The binder covered a patch of mixed helix, strand and loop, where acidic loop residues flanked leucines and a tyrosine. The target was a bifunctional deaminase-reductase C-terminal domain-containing protein from Bacteroidales bacteria.

Target: MTAMAKVRLLAVLTMDGCPAETTGLSGRWLGSDQYGIGALKEAATCVLTEDTSLTLLSNRTEQTDDSLNYLIEATEKTAGIINGMIRMRLVDEIILYMVPVIAGNGSRLFQSSLPESEWTCTESKRWKDNIIRITYGRKTPRQPVVVFKK

Starting 90-residue minibinder: MSEEEEEAMIRIAEALKALAKKVKSKFLKNFAKSVESGKMSLKDAVYYALAAYDEYGLEEEMEEFIQDLKDIGFDIDDVIEKFERKRRRQ

Structure prediction before any mutation:
Amino acid sequence: MTAMAKVRLLAVLTMDGCPAETTGLSGRWLGSDQYGIGALKEAATCVLTEDTSLTLLSNRTEQTDDSLNYLIEATEKTAGIINGMIRMRLVDEIILYMVPVIAGNGSRLFQSSLPESEWTCTESKRWKDNIIRITYGRKTPRQPVVVFKK
Amino acid sequence: MSEEEEEAMIRIAEALKALAKKVKSKFLKNFAKSVESGKMSLKDAVYYALAAYDEYGLEEEMEEFIQDLKDIGFDIDDVIEKFERKRRRQ
Repeated sequence: MTAMAKVRLLAVLTMDGCPAETTGLSGRWLGSDQYGIGALKEAATCVLTEDTSLTLLSNRTEQTDDSLNYLIEATEKTAGIINGMIRMRLVDEIILYMVPVIAGNGSRLFQSSLPESEWTCTESKRWKDNIIRITYGRKTPRQPVVVFKK
Repeated sequence: MSEEEEEAMIRIAEALKALAKKVKSKFLKNFAKSVESGKMSLKDAVYYALAAYDEYGLEEEMEEFIQDLKDIGFDIDDVIEKFERKRRRQ
């Protein structure tokens, strides 16, 4: 099997791109069971932290029968390594929860110095309490994309 | 999973917990929990344990880990070869 390990970024962000933990309203949406956040963490083979070995993640691209599913959650502590991972093209999927809050004076997760990249929306869901989840896959996957336009 | 594979996974998880404590790595602590809960194959668990020892330069501990697995009769030669091939490229 030539499946590659997948690295997923889980980001719960305000409308203006700040991790929701930085707002005083974050307690309403950071509970994991109501929106499937807990299920994402439990389904992960390993939850990555701010001290994640980038050497280990780089090795995943050469694993021939690797079935690992890594998840990193965006927080103030992990924001730095997440931006590095994006620059290194180590993030395959972004699971974005947008909470209906403008943080204002918060720090944005995605640094302005990130190279431009295009992503494909593969799934979206809206809850009636105005939270939206959008899942983005990287547009240039490791395997060639077979385009079927029929 | 066979009884030999279950014993090997327990040994790997225990080794990774000890390593995580020694180097104070939250990542390795989480990884050890993943191994303990059976979230990955034995081959993947062995491969990534070897990579962890290598990252921290713990060659003696790596060799003991390899010997411990061989002593319980588990054949990991293909995983060791794969790891050594990757290491030579670096």

All structures and outcomes were computed, and none was tested experimentally.

## Step 1: F27V/S34Y

Both substitutions lay in binder helix 2. The starting design could not be placed reliably, so Phe27 and Ser34 had no assignable partners. The variant ranked worse and was dropped. It also lacked a dependable placement, leaving the result unexplained.

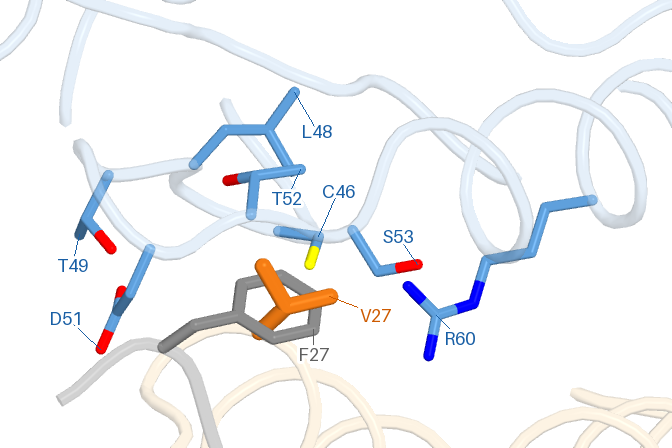
F27V near target Leu48 and Thr52, with the old side chain gray, the new one orange and target residues blue. The close-ups each come from a single predicted structure, whose polar contacts are dashed; the text goes by what most predictions agree on, which may be fewer bonds.

## Step 2: S25K/D44S

The binder's loop residue Ser25 and helix 3 residue Asp44 likewise had no known contacts. This pair was predicted to bind far better and became the running best. Lys25 lay against target Asp51, and Ser44 hydrogen-bonded to target Asp66. Adding positive charge and removing negative charge probably suited these acidic loops, though the contributions were not separated.

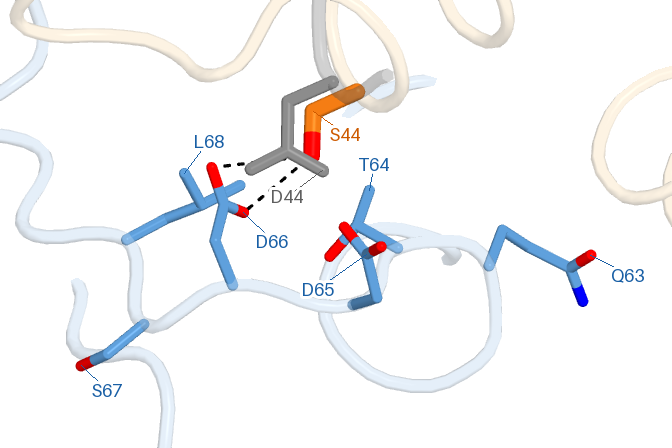
D44S beside target Gln63, Asp65 and Asp66.

## Step 3: K26R

In binder helix 2, Lys26 formed a salt bridge with target Glu50, contacted Asp51 and sat near the like-charged Lys77. Arginine came out ahead in the prediction and was kept. It preserved the bridge and a backbone hydrogen bond to Asp51, reached target Thr49 and no longer neighbored Lys77, perhaps easing repulsion.

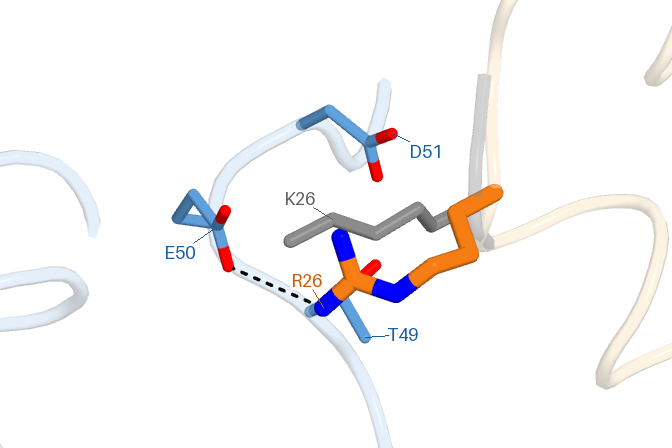
K26R with target Thr49, Glu50 and Asp51.

## Step 4: Y48M/A49L/I80V/K82R

Binder Tyr48, in helix 3, touched target Leu56, Asn59 and Gln63 and hydrogen-bonded to Tyr70. Lys82, in helix 5, bonded to the backbone of target Glu62, while Ala49 and Ile80 had no lasting partners. The set ranked better and was carried forward. Met48 retained Leu56 and Gln63, and Arg82 added a salt bridge to target Asp65. That bridge may have helped, but no substitution was isolated.

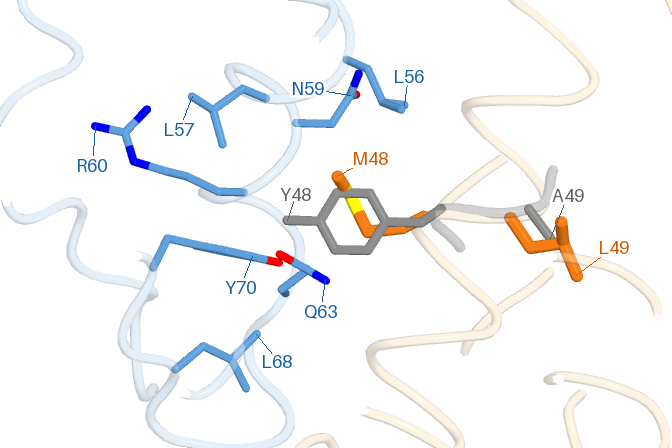
Y48M and A49L near target Leu56, Gln63 and Tyr70.

## Step 5: K25L/R26T/S34N/E55K

Binder Lys25 and Arg26 engaged target Thr49 through Asp51, Ser34 bonded to the backbone of target Thr45, and Glu55, in helix 3, bonded to target Ser53. The prediction put this variant far behind, without a reliable placement. Removing positive charge beside the acidic loop and reversing the charge at 55 were both plausible causes.

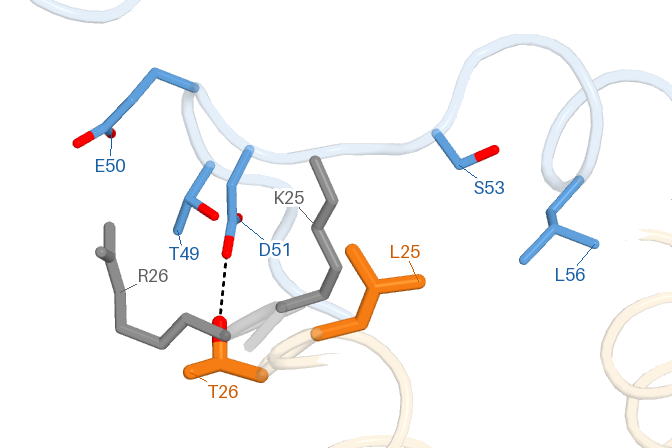
R26T and K25L near target Glu50 and Asp51.

## Step 6: F31M

Phe31, in binder helix 2, rested on target Cys46 and Tyr70. Methionine was predicted to improve binding and joined the running best. It kept only Tyr70, but binder Arg26 gained a salt bridge to target Asp51 and Phe27 reached target Leu48. The flexible side chain may have let the helix settle more closely.

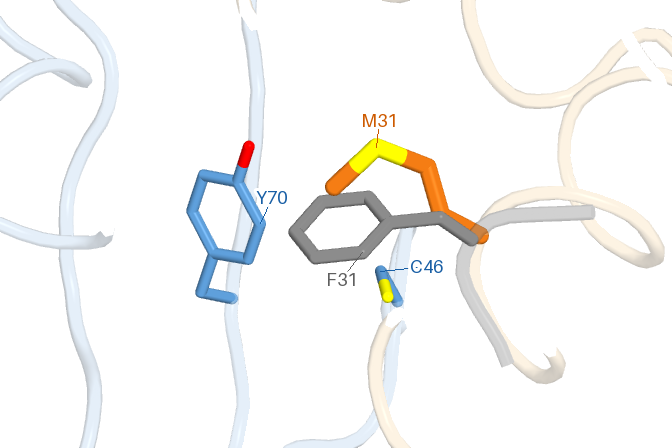
F31M with target Cys46 and Tyr70.

## Step 7: R26Q/F27Y

Binder Arg26 bridged target Glu50 and Asp51, while Phe27 nestled among target Leu48, Thr52, Ser53 and Leu56. The variant ranked about level and was not adopted. Gln26 lost the salt bridges but kept its backbone bond, and Tyr27 still touched Thr52 and Leu56 while adding a backbone bond to Asp51. Either the bridges were dispensable or the changes offset each other.

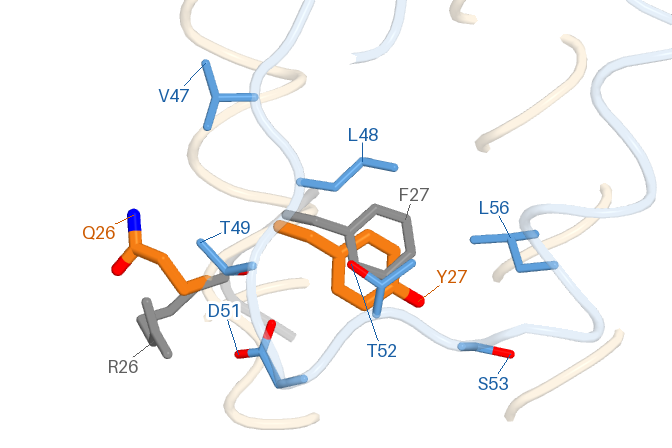
F27Y and R26Q near target Thr49, Asp51 and Leu56.

## Step 8: K43P/Y47T/R82K/R89Q

In binder helix 3, Lys43 touched target Asp65 and Tyr47 leaned on Asn59 and Glu62. In helix 5, Arg82 and Arg89 bridged target Asp65 and Glu62, respectively. Predicted binding was far worse. The binder shifted, both bridges vanished, Lys82 bonded to target Gln63, and Pro43 and Thr47 only grazed the target. Lost packing, lost charge pairing or a proline-strained helix could each have contributed.

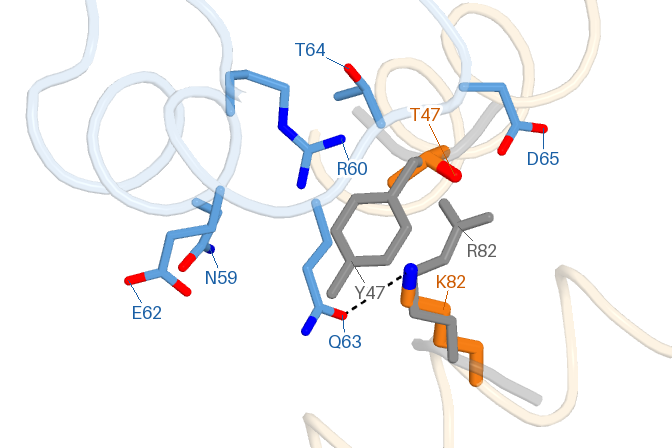
Y47T and R82K near target Asn59, Glu62 and Asp65.

## Step 9: K43R/E55R

Binder Lys43 touched target Asp65. Glu55 lay against target Thr55 and Leu56, hydrogen-bonding to Ser53 and the Leu56 backbone. The pair ranked far worse, and no trustworthy complex emerged. Charge reversal seemed the likelier cause, since arginine cannot replace glutamate as a hydrogen-bond acceptor.

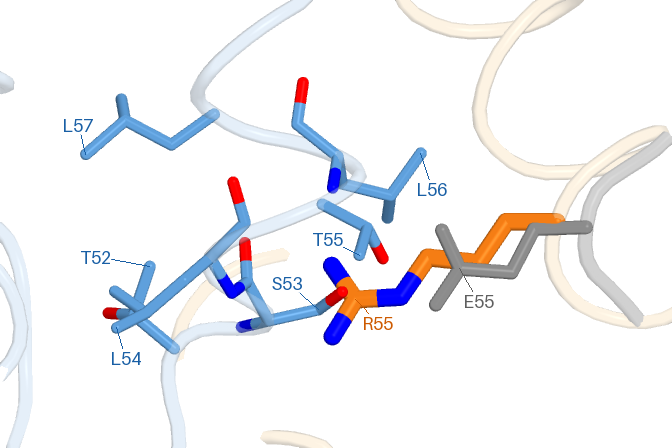
E55R overlaid on the earlier design's pose, near target Ser53, Thr55 and Leu56.

## Step 10: K43R

Binder Lys43, next to target Asp65, was now substituted alone. The ranking hardly moved, and the running best stood. Arg43 formed a salt bridge with Asp65 to no evident benefit, which pointed to E55R as the problem in step 9.

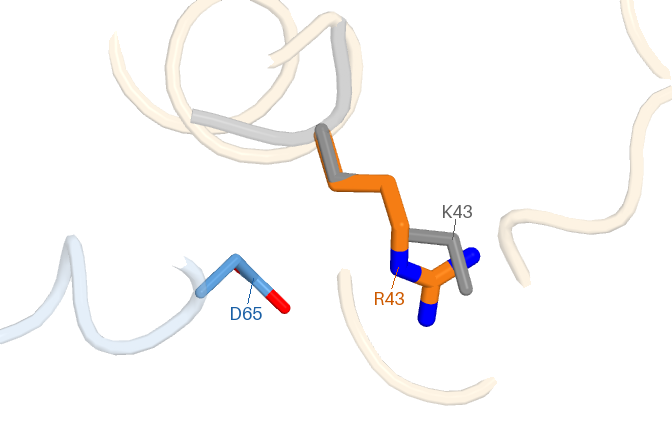
K43R beside target Asp65.

## Step 11: K39R

The binder's loop residue Lys39 bonded to the backbones of target Glu42 and Ala44 and touched Thr45. Predicted binding was essentially unchanged, so lysine stayed. Arginine traded the Ala44 bond for a salt bridge to Glu42, apparently an even exchange.

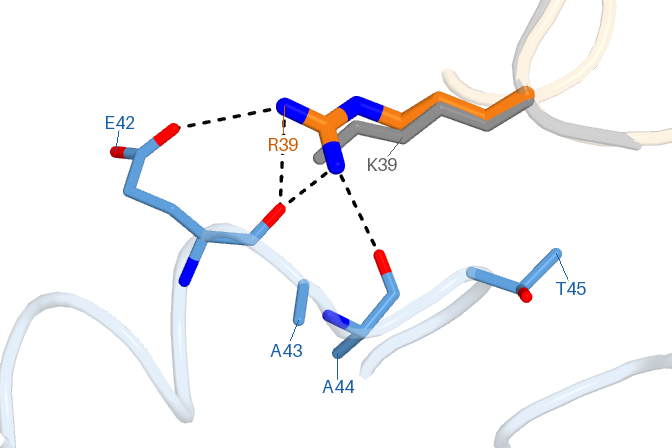
K39R with target Glu42, Ala44 and Thr45.

## Step 12: R89K

Near the binder's C-terminus, Arg89 formed a salt bridge with target Glu62. Lysine ranked about the same and was not retained. It found no stable partner, suggesting that this peripheral bridge contributed little.

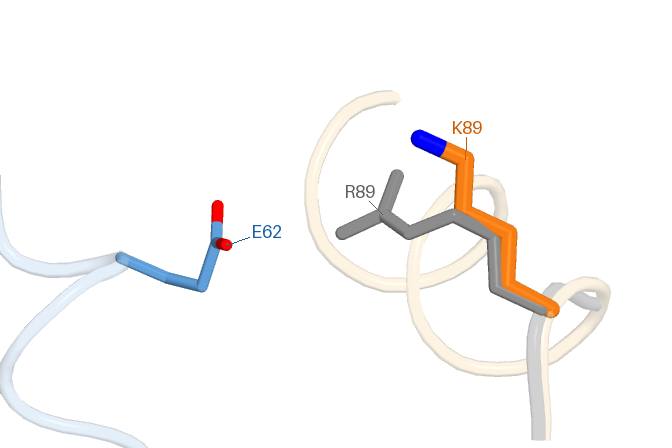
R89K near target Glu62.

## Step 13: S44Q/E61M

Binder Ser44 hydrogen-bonded to target Gln63 and Asp66 and touched Leu68, while Glu61, in helix 4, had no persistent contact. The pair was predicted to impair binding severely. Gln44 kept only Leu68, and Met61 remained unengaged. Glutamine was probably too long for serine's niche, although an effect of E61M on the fold was not excluded.

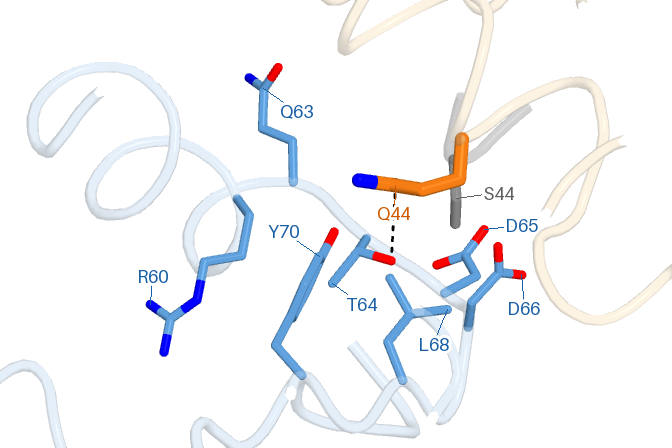
S44Q among target Gln63, Asp66 and Leu68.

## Step 14: A52F/E55Y

Binder Ala52 and Glu55, both in helix 3, met target Leu56, with Glu55 also bonding to its backbone and to Ser53. This variant came out far behind in the prediction. Both rings touched Leu56, but the hydrogen bonds disappeared and binder Phe27 lost that leucine. Crowding and the missing carboxylate were both possible reasons.

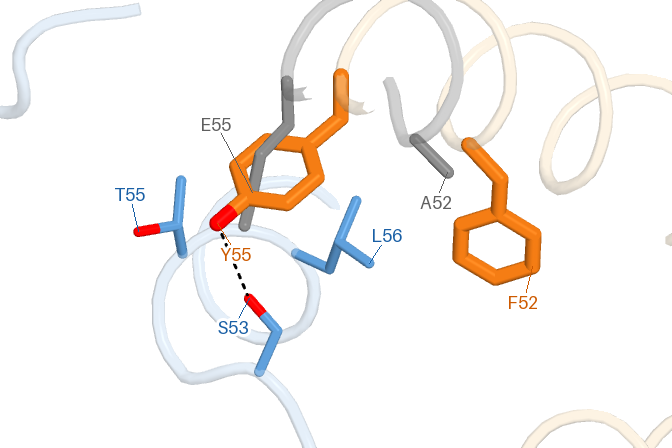
E55Y and A52F with target Ser53, Thr55 and Leu56.

## Step 15: K25N/F27H/N30M/Y47E

Binder Lys25 engaged target Asp51, Phe27 sat between target Leu48 and Leu56, Asn30 bonded to the target's Val47 backbone, and Tyr47 touched target Asn59 and Glu62. The variant ranked far worse, and its position became uncertain. Met30 could not reproduce asparagine's side-chain bond, and Glu47 may have repelled Glu62, but the blame could not be apportioned.

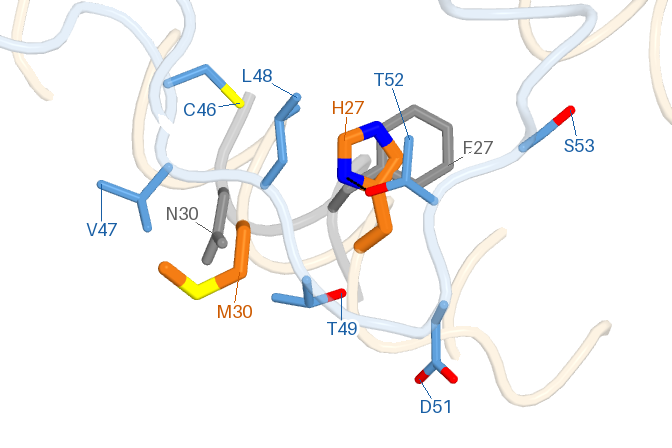
F27H and N30M near target Val47, Leu48 and Thr52.

## Step 16: N30F/K39M/E55N/Y56W

Binder Asn30, Lys39 and Glu55 all hydrogen-bonded to the target backbone, at Val47, Glu42/Ala44 and Leu56, respectively. Binder Tyr56 only brushed target Ser53 and Leu56. The set was predicted to bind far worse, with no credible docking. Disturbing several polar anchors together was a likely cause.

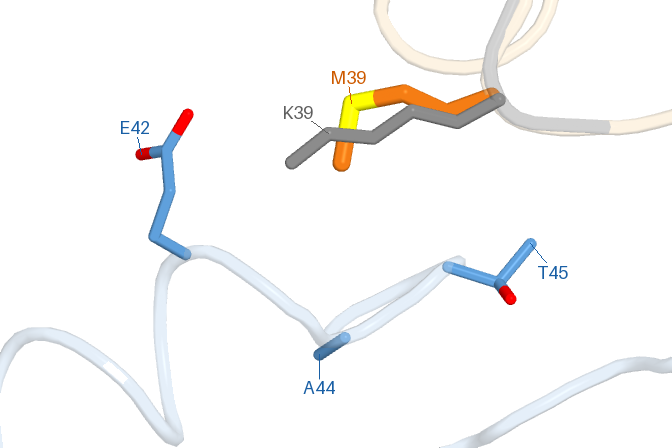
K39M overlaid on the earlier design's pose, near target Glu42, Ala44 and Thr45.

## Step 17: E55H

Binder Glu55, bonded to target Ser53 and the Leu56 backbone, was substituted alone. Histidine ranked worse. It kept Ser53 and Thr55 but lost Leu56, and binder Ser41 let go of target Asp66. Every replacement tried here lacked a carboxylate, suggesting that this group best satisfied the backbone.

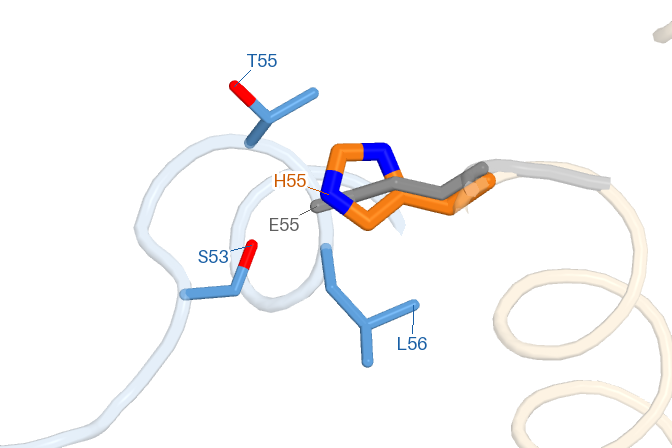
E55H with target Ser53, Thr55 and Leu56.

## What the predictions favored

The best design came from step 6 and carried S25K/K26R/F31M/D44S/Y48M/A49L/I80V/K82R. It ranked far better than the start, with a confidently modelled interface.

Final sequence: MSEEEEEAMIRIAEALKALAKKVKKRFLKNMAKSVESGKMSLKSAVYMLLAAYDEYGLEEEMEEFIQDLKDIGFDIDDVVERFERKRRRQ

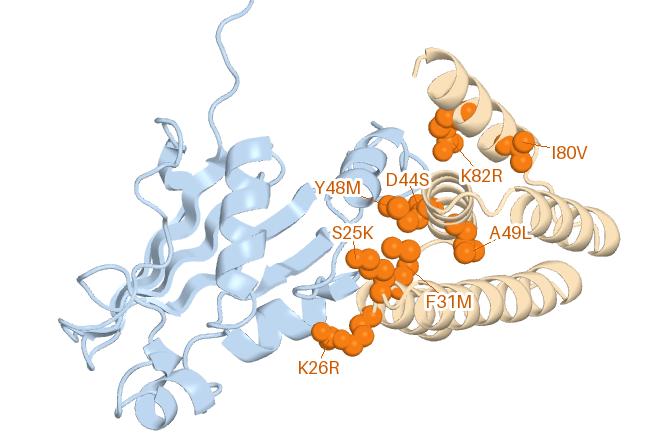
The final complex, with the target pale blue, the binder pale orange and side chains that differ from the start as orange spheres.

The predictions favored glutamate at binder position 55, facing target Ser53 and Leu56, and a small, neutral hydrogen-bonding residue at 44, beside target Asp66. The best design set basic residues at 25, 26 and 82 against the target's acidic loops, although glutamine at 26 was tolerated alongside Tyr27.

Packing came from binder aromatics at 27 and 47, methionines at 31, 40 and 48, and alanine at 52, covering the surface around target Leu48, Leu56, Asn59 and Tyr70. Binder Asn30, Ser34 and Lys39 bonded to the target backbone, though their individual necessity was not established. Lysine and arginine served about equally at 39, 43 and 89.

The predictions argued most clearly against replacing binder Glu55. On evidence from combined substitutions, they also disfavored acid or bulk at 44, a large ring at 52, loss of the ring at 47 and nonpolar residues at 30.